# Designing a nanobody against tartronate semialdehyde reductase

The target is bacterial tartronate semialdehyde reductase.

Target sequence: MTIKVGFIGLGIMGKPMSKNLLKAGYSLVVSDRNPEAIADVIAAGAETATTPKAIAEQCDVIITMLPNSPHVKEVALGENGIIEGAKPGTVVIDMSSIAPLASREISEALKAKGIDMLDAPVSGGEPKAIDGTPVGDGRRR

Starting nanobody, numbered sequentially like the target: QVQLVESGGGLVQAGGSLRLSCAASGFTLRDAIVYWYRQAPGKEREWVAAIYVDDGRTEYADSVKGRFTISRDNAKNTVYLQMNSLKPEDTAVYYCYVAENRSYWGQGTQVTVSA

Computed backbone of the complex, before any changes:
Amino acid sequence: MTIKVGFIGLGIMGKPMSKNLLKAGYSLVVSDRNPEAIADVIAAGAETATTPKAIAEQCDVIITMLPNSPHVKEVALGENGIIEGAKPGTVVIDMSSIAPLASREISEALKAKGIDMLDAPVSGGEPKAIDGTPVGDGRRR
Amino acid sequence: QVQLVESGGGLVQAGGSLRLSCAASGFTLRDAIVYWYRQAPGKEREWVAAIYVDDGRTEYADSVKGRFTISRDNAKNTVYLQMNSLKPEDTAVYYCYVAENRSYWGQGTQVTVSA
């Protein structure tokens, strides 16, 4: 039994965070706008998919690490976004630094589809954030 | 069954050209992003080029811009990498990597550029 974790955003912070998850033994499906960033993480053992929707269709936990509020909103709620592919019970962990009102707006829209959104607990890093979710320790449904 | 087959590799002198093919069977490339990667001995796999098969948008690594061209033929369910002005540092195994809902690696084709 293997959980798949989506990781969207492989910038300066997201790329090393995604590699840490691979070292911790998680299966990852990653996405970024920069093909070189994807290549580096694939070389470390990840897979990729073309859209946040496609990632959400195959992952129970999805981490976002993106530069700003408009990027997180587009990935979560936009065309081919997480909201179009995720099943009820999916957890989104946003580790981005976005405006609190934007985070609330996105969280409310996701919740309407049964998708929970959490602020990341940065003190333990990404593996601990995953372990702290209803889905992060395996299939509990 | 899903299959990706690269072909077109070989030995070529510096300054020469090769065209690589990545042919898919068992699924259509229509909505995929197709990447070419390469891996030289003892080095990490690196990205070379990408094409969004649906509309034909392309992107290239800086090391190959102006020399390599990625293209598609939807009727043949195939993506090509035209490699011109080849250099010894282009020597590597070239892989196609196809991403849609799932992702698939090809088995690779060897390109060797002699000085």

Every structure and outcome here is a computed prediction, with no binding measurements behind it.

## 1. What do Y35->A and Y97->I do together?

This variant is predicted to weaken binding. In the starting design, our first incumbent, CDR1's Y35 only grazes target P35 and I38, while CDR3's Y97 rests against target I42 and T48 and hydrogen-bonds to the T48 backbone. Both replacements are smaller and lack a hydroxyl, and the variant has no reliable pose. Either could be responsible.

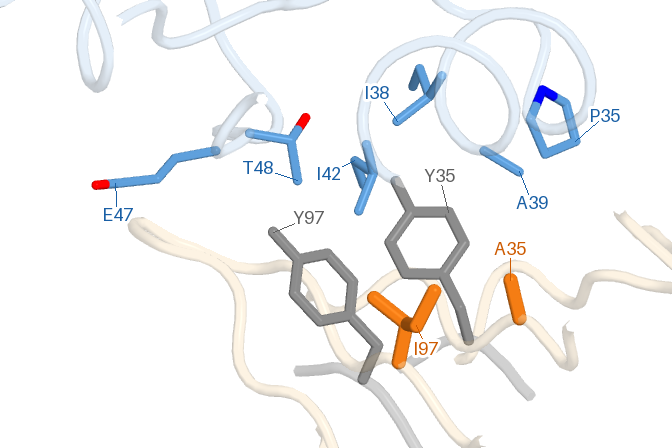
Y35->A and Y97->I near target I38, I42 and T48, with old side chains gray, new ones orange and target residues blue. Dashes in these pictures mark polar contacts in a single prediction; the text counts only contacts that most of the models share.

## 2. How do N101->P and S103->D fare in CDR3?

The pair is expected to hurt. Binder N101 makes a backbone hydrogen bond with target Q58, and S103 brushes target E47 and T48. Proline restricts the backbone and aspartate could repel E47, but with no dependable pose, both explanations are tentative.

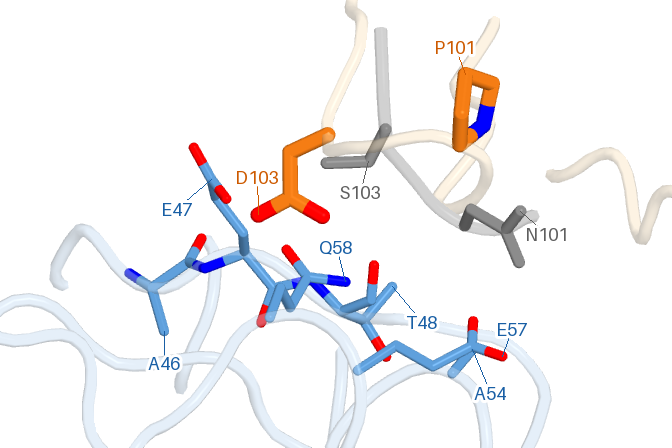
N101->P and S103->D laid onto the earlier pose, near target E47, T48 and Q58.

## 3. What about Y97->H with N101->D?

By the score, this variant is inferior, and its placement is uncertain. Histidine may be too short to reproduce binder Y97's hydrogen bond to target T48, while aspartate adds charge near target Q58. The two effects cannot be separated here.

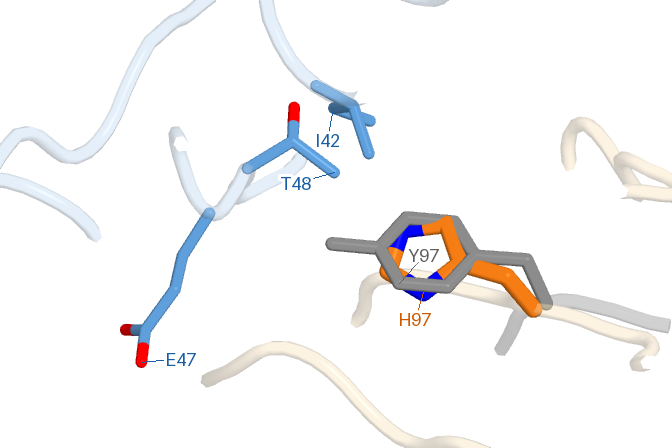
Y97->H beside target I42, E47 and T48.

## 4. What comes of combining I33->D, D54->I and E100->T?

The three mutations leave the score about level, so the incumbent stays. CDR1's I33 leans on target T50, CDR3's E100 pairs backbones with that same residue, and CDR2's D54 has no lasting contact. The variant lacks a trustworthy pose, so contacts cannot explain the tie.

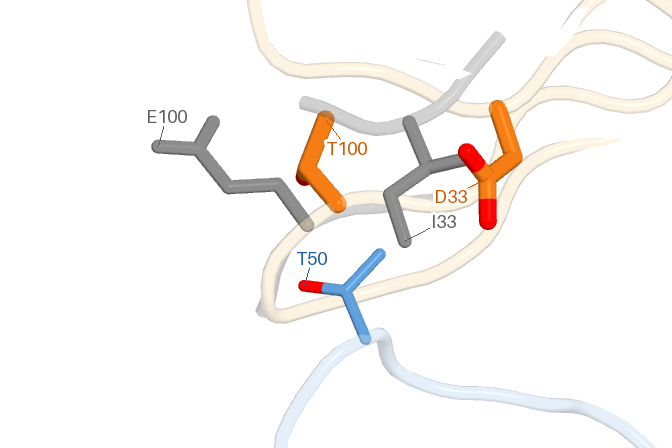
I33->D and E100->T around target T50.

## 5. How does R102->V affect CDR3?

Binding is predicted to weaken. Binder R102 only skims target Q58, yet the valine variant finds no convincing pose. So light a contact explains little, though a branched, nonpolar residue may suit this loop poorly.

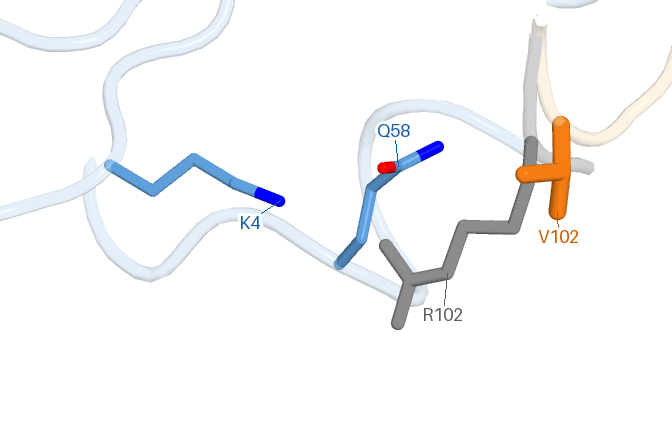
R102->V near target K4 and Q58.

## 6. What does D31->N do in CDR1?

This mutation is expected to help, and the variant becomes the incumbent. Binder residue 31 makes only glancing contact with target T50 before and after. The amide removes a negative charge while preserving shape, but its contacts do not account for the gain.

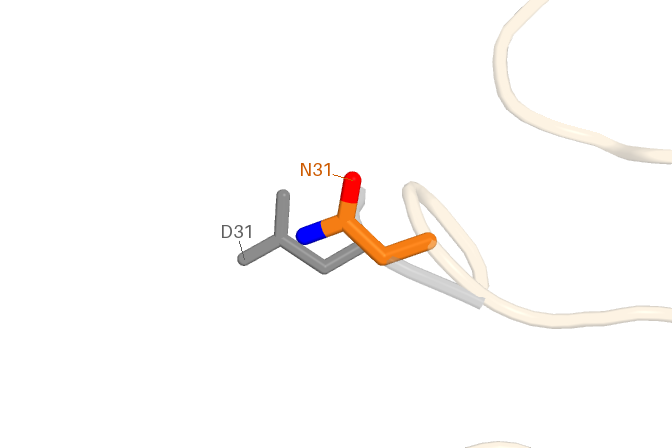
D31->N, with no target residue close enough to be drawn.

## 7. What happens with E100->T alone?

On this incumbent it is expected to hurt. Binder E100 hydrogen-bonds to target T50 backbone to backbone, which threonine could also do in principle. The variant has no reliable pose, however, and the cause is unclear.

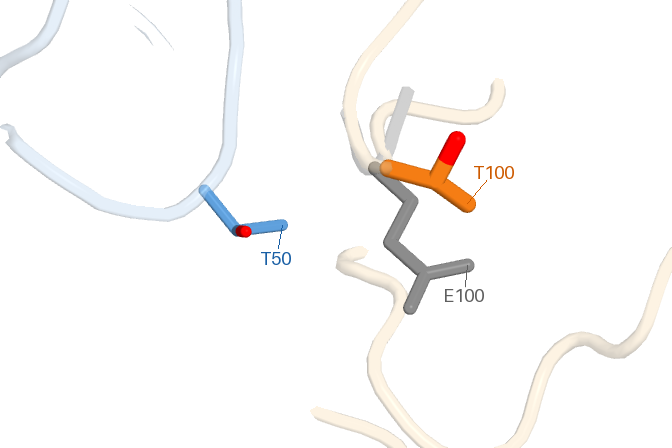
E100->T beside target T50.

## 8. And I33->D alone?

The variant is far inferior by the score. Binder I33 offers target T50 a nonpolar surface, whereas aspartate is shorter and charged. No credible pose emerges, so we cannot tell whether the trouble lies in that contact or in this particular sequence background.

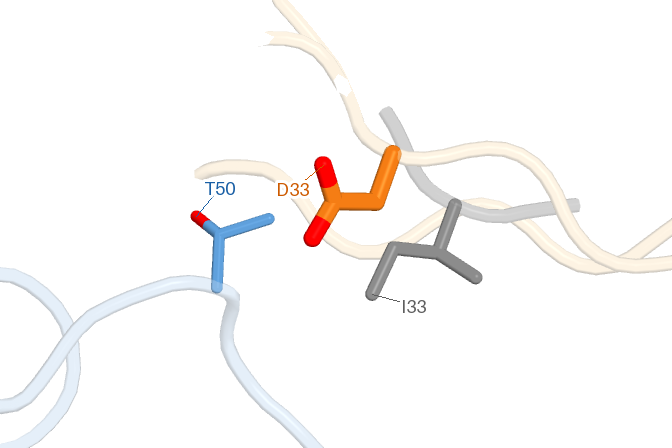
I33->D next to target T50.

## 9. What does N101->D do by itself?

It is predicted to weaken binding. The binder's backbone hydrogen bond with target Q58 survives, but packing against target A54 is lost, and the new carboxylate sits close to target E57. Repulsion between the two acids is a plausible cost.

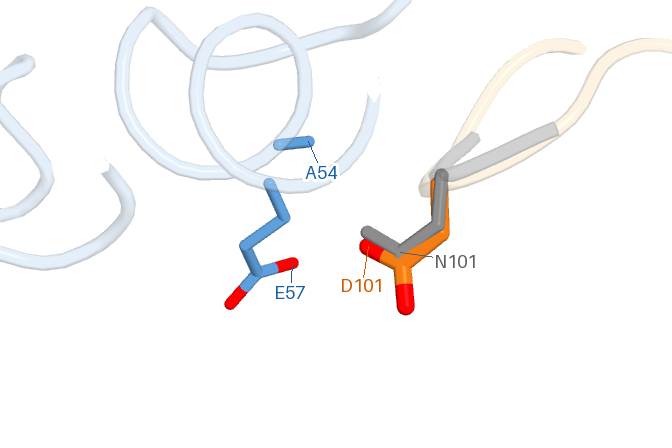
N101->D near target A54 and E57.

## 10. How does the shortening E100->D play out?

It is expected to hurt badly. Aspartate keeps the charge, but the pose in which binder residue 100 pairs with target T50 is no longer dependable. Since that bond uses only backbone atoms, the side chain may matter indirectly, through loop shape.

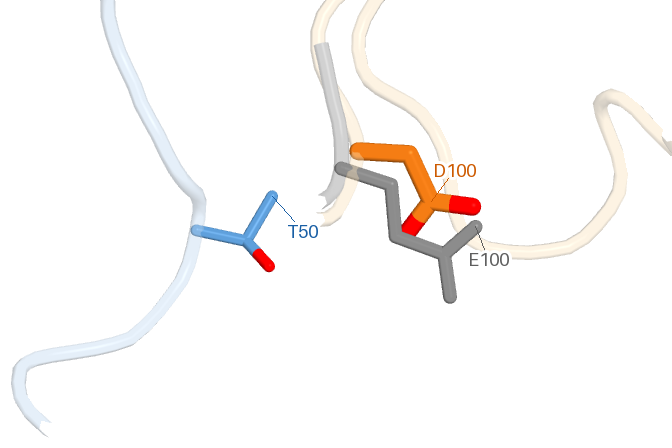
E100->D beside target T50.

## 11. What if Y52->I accompanies N101->D?

This pair is superior by the score, and both mutations are carried forward. In CDR2, Y52 only grazed target R33 and P35, whereas I52 settles against the P35 ring, a natural partner for an aliphatic side chain. Binder D101 keeps the contacts with target A54 and Q58 but lies near E57, and binder E59 now approaches another acid, target E36.

Because N101->D alone scored lower on the same incumbent, I52 probably drives the gain, although it is never tested alone.

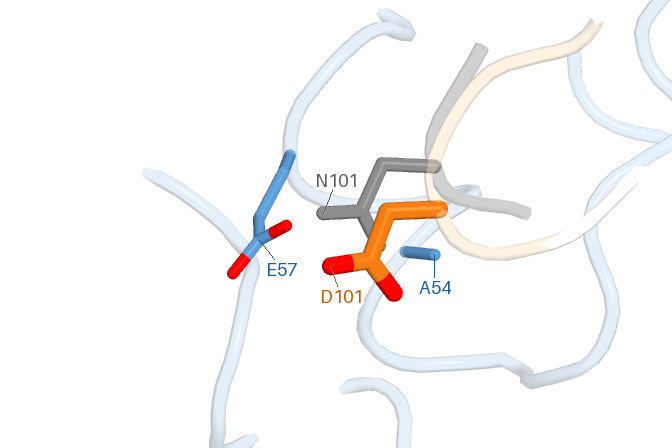
N101->D in the double variant, near target A54 and E57.

## 12. What follows from I52->V, R57->L and R102->A?

The trio is predicted to weaken binding sharply, with no reliable pose. Valine trims the binder's contact with target P35, and leucine replaces a CDR2 arginine that brushes target R33 and P35. Alanine removes a side chain that, despite lying near the positive target K4, now packs and hydrogen-bonds with target Q58. No single mutation can be blamed.

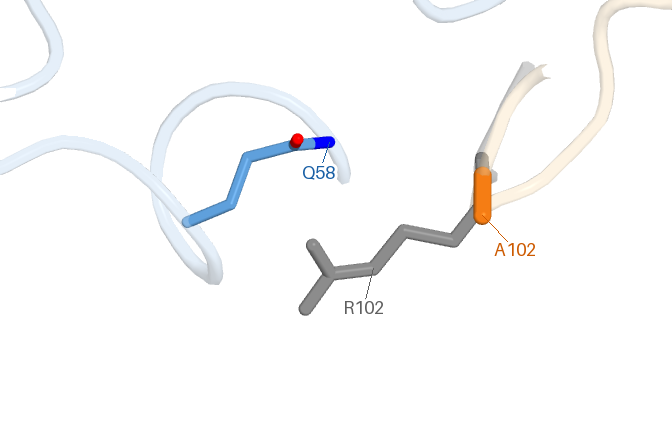
R102->A near target Q58.

## 13. What is the effect of Y35->N?

It is expected to hurt a great deal. Binder Y35 now lies across target I38, A39 and I42, a nonpolar helix face. A small polar amide probably cannot cover that patch, and the variant's placement becomes uncertain.

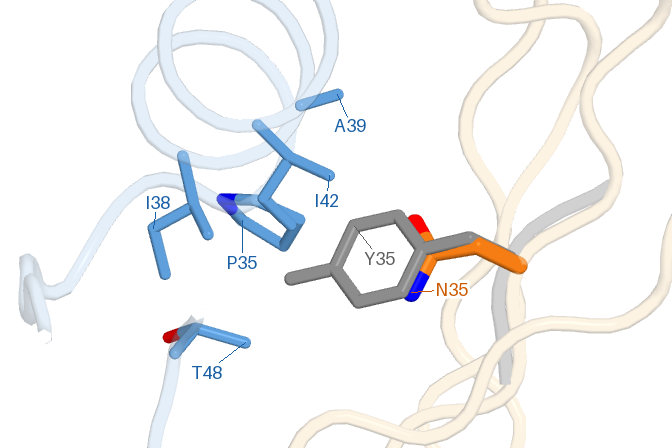
Y35->N laid onto the earlier pose, facing target I38, A39 and I42.

## 14. How does I33->D behave on the present incumbent?

Here it is predicted to strengthen binding, and it is kept. Binder D33 packs against target T50 as isoleucine did, and binder R57 gains contact with target P35. The same mutation scored far lower before Y52->I and N101->D arrived, so its effect appears to depend on the rest of the binder.

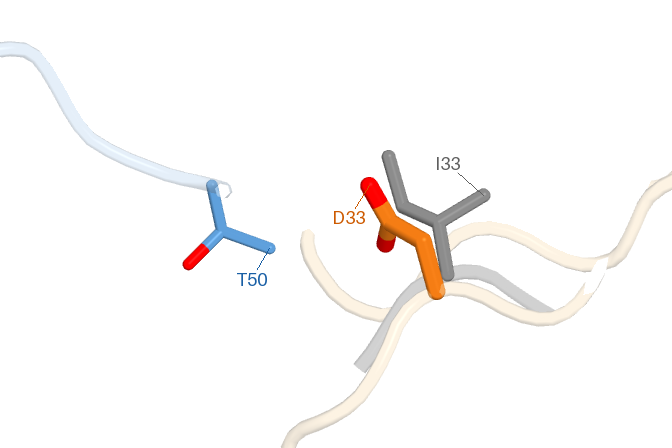
I33->D against target T50.

## 15. What does Y35->K do at the helix face?

The score rates this variant far inferior, and it has no convincing pose. Lysine is long, but it replaces the binder's broad ring with a thin chain and a charge. That seems a poor match for target I38, A39 and I42.

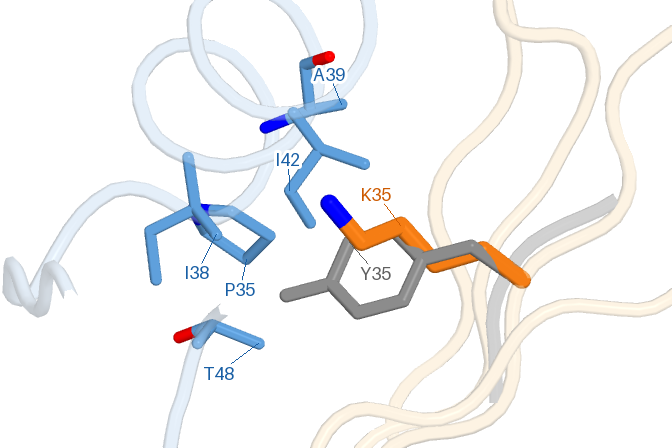
Y35->K laid onto the earlier pose, near target I38, A39 and I42.

## 16. How do D33->Q, D54->I and E100->T fare together?

They are expected to help, giving a new incumbent. Binder Q33 still rests on target T50, and T100 keeps the backbone pairing while adding another hydrogen bond to T50. Binder I54, like the aspartate before it, makes no lasting contact. Elsewhere, binder Y35 extends its packing to target P35, while D101 loses target A54.

The extra bond may contribute, but E100->T alone scored lower earlier, so the credit belongs to the combination.

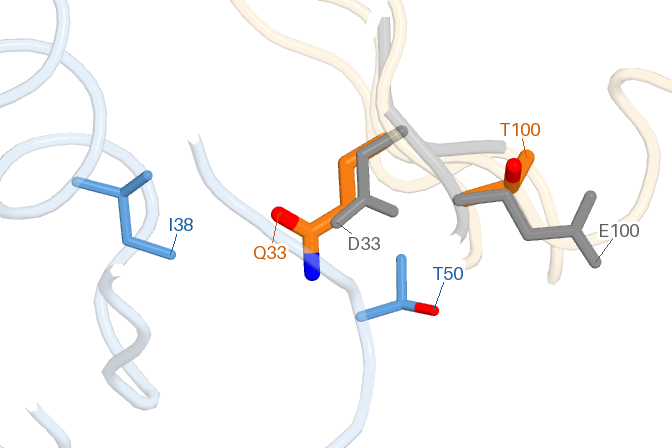
D33->Q and E100->T near target I38 and T50.

## 17. What about the nonpolar swap Y35->I?

Binding is predicted to weaken greatly. Binder Y35 spans target P35, I38, A39 and I42, while isoleucine reaches only A39. Alongside the asparagine and lysine results, this suggests that the position needs a broad ring and that hydrophobicity alone is insufficient.

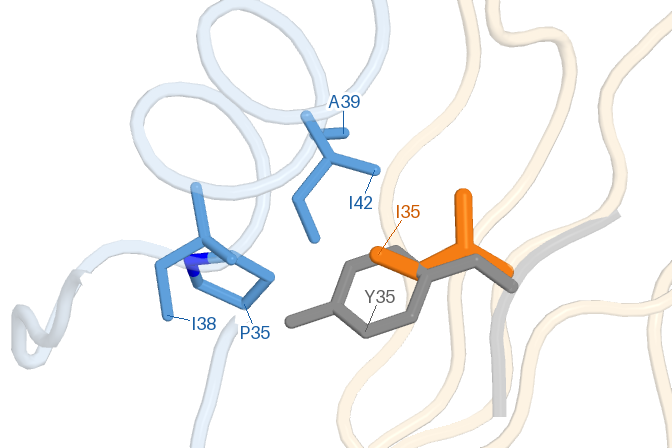
Y35->I facing target P35, I38, A39 and I42.

## 18. What does R102->K change?

The score is essentially unchanged, so the incumbent stays. Binder R102 sits near the like charge of target K4, while lysine avoids that approach and just brushes target T48. Either long, basic side chain seems acceptable.

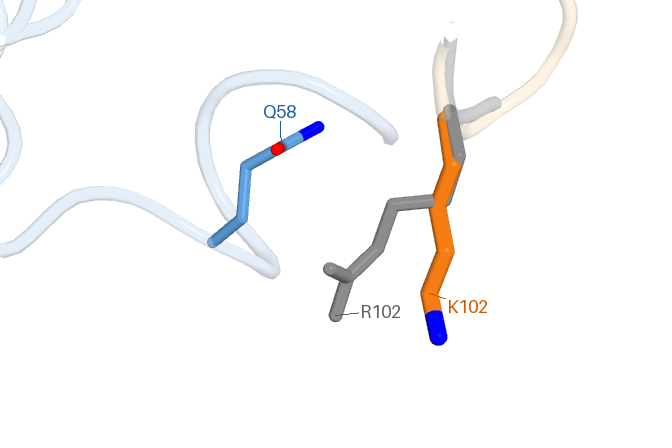
R102->K near target Q58.

## What does this target want from a binder?

The best design is variant 16, far superior to the start by the score and with a confidently predicted interface. It carries D31->N, I33->Q, Y52->I, D54->I, E100->T and N101->D.

Final sequence: QVQLVESGGGLVQAGGSLRLSCAASGFTLRNAQVYWYRQAPGKEREWVAAIIVIDGRTEYADSVKGRFTISRDNAKNTVYLQMNSLKPEDTAVYYCYVATDRSYWGQGTQVTVSA

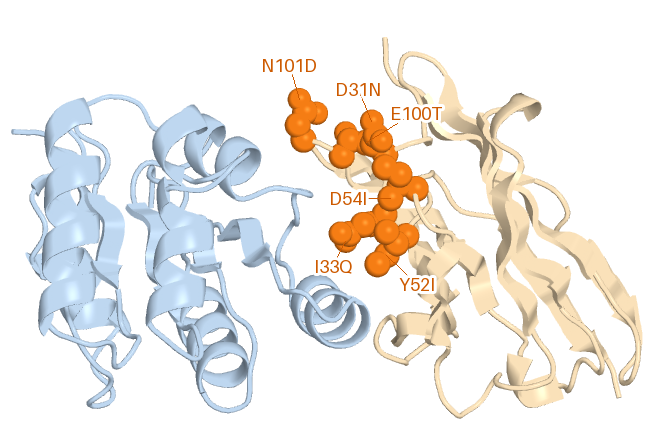
The final complex, with the target pale blue, the binder pale orange and side chains that differ from the start as orange spheres.

The predictions favor aromatic coverage of the target helix from P35 to A43. Binder Y35 is the clearest case, and Y97 bridges target I42 and T48. Framework Y37, W47 and W105, never varied, also cover this helix, with Y37 hydrogen-bonding to the target A39 backbone. Compact, nonpolar I52 suits target P35, joined by binder R57, which also bonds to the target R33 backbone.

Along the neighboring target loop, binder A99 rests on T48, while Q33 and T100 meet T50. The preferred side chains at 33 and 100 depend on context, but every incumbent keeps the backbone bonds from binder 100 to target T50 and from binder 101 to target Q58. Position 102 appears to suit a long, basic residue.

The predictions argue against nonaromatic residues at binder 35, valine at 102 and aspartate at 100, and more tentatively against replacing Y97. Binder acids near target E36 and E57 are tolerated, but nothing shows that they help.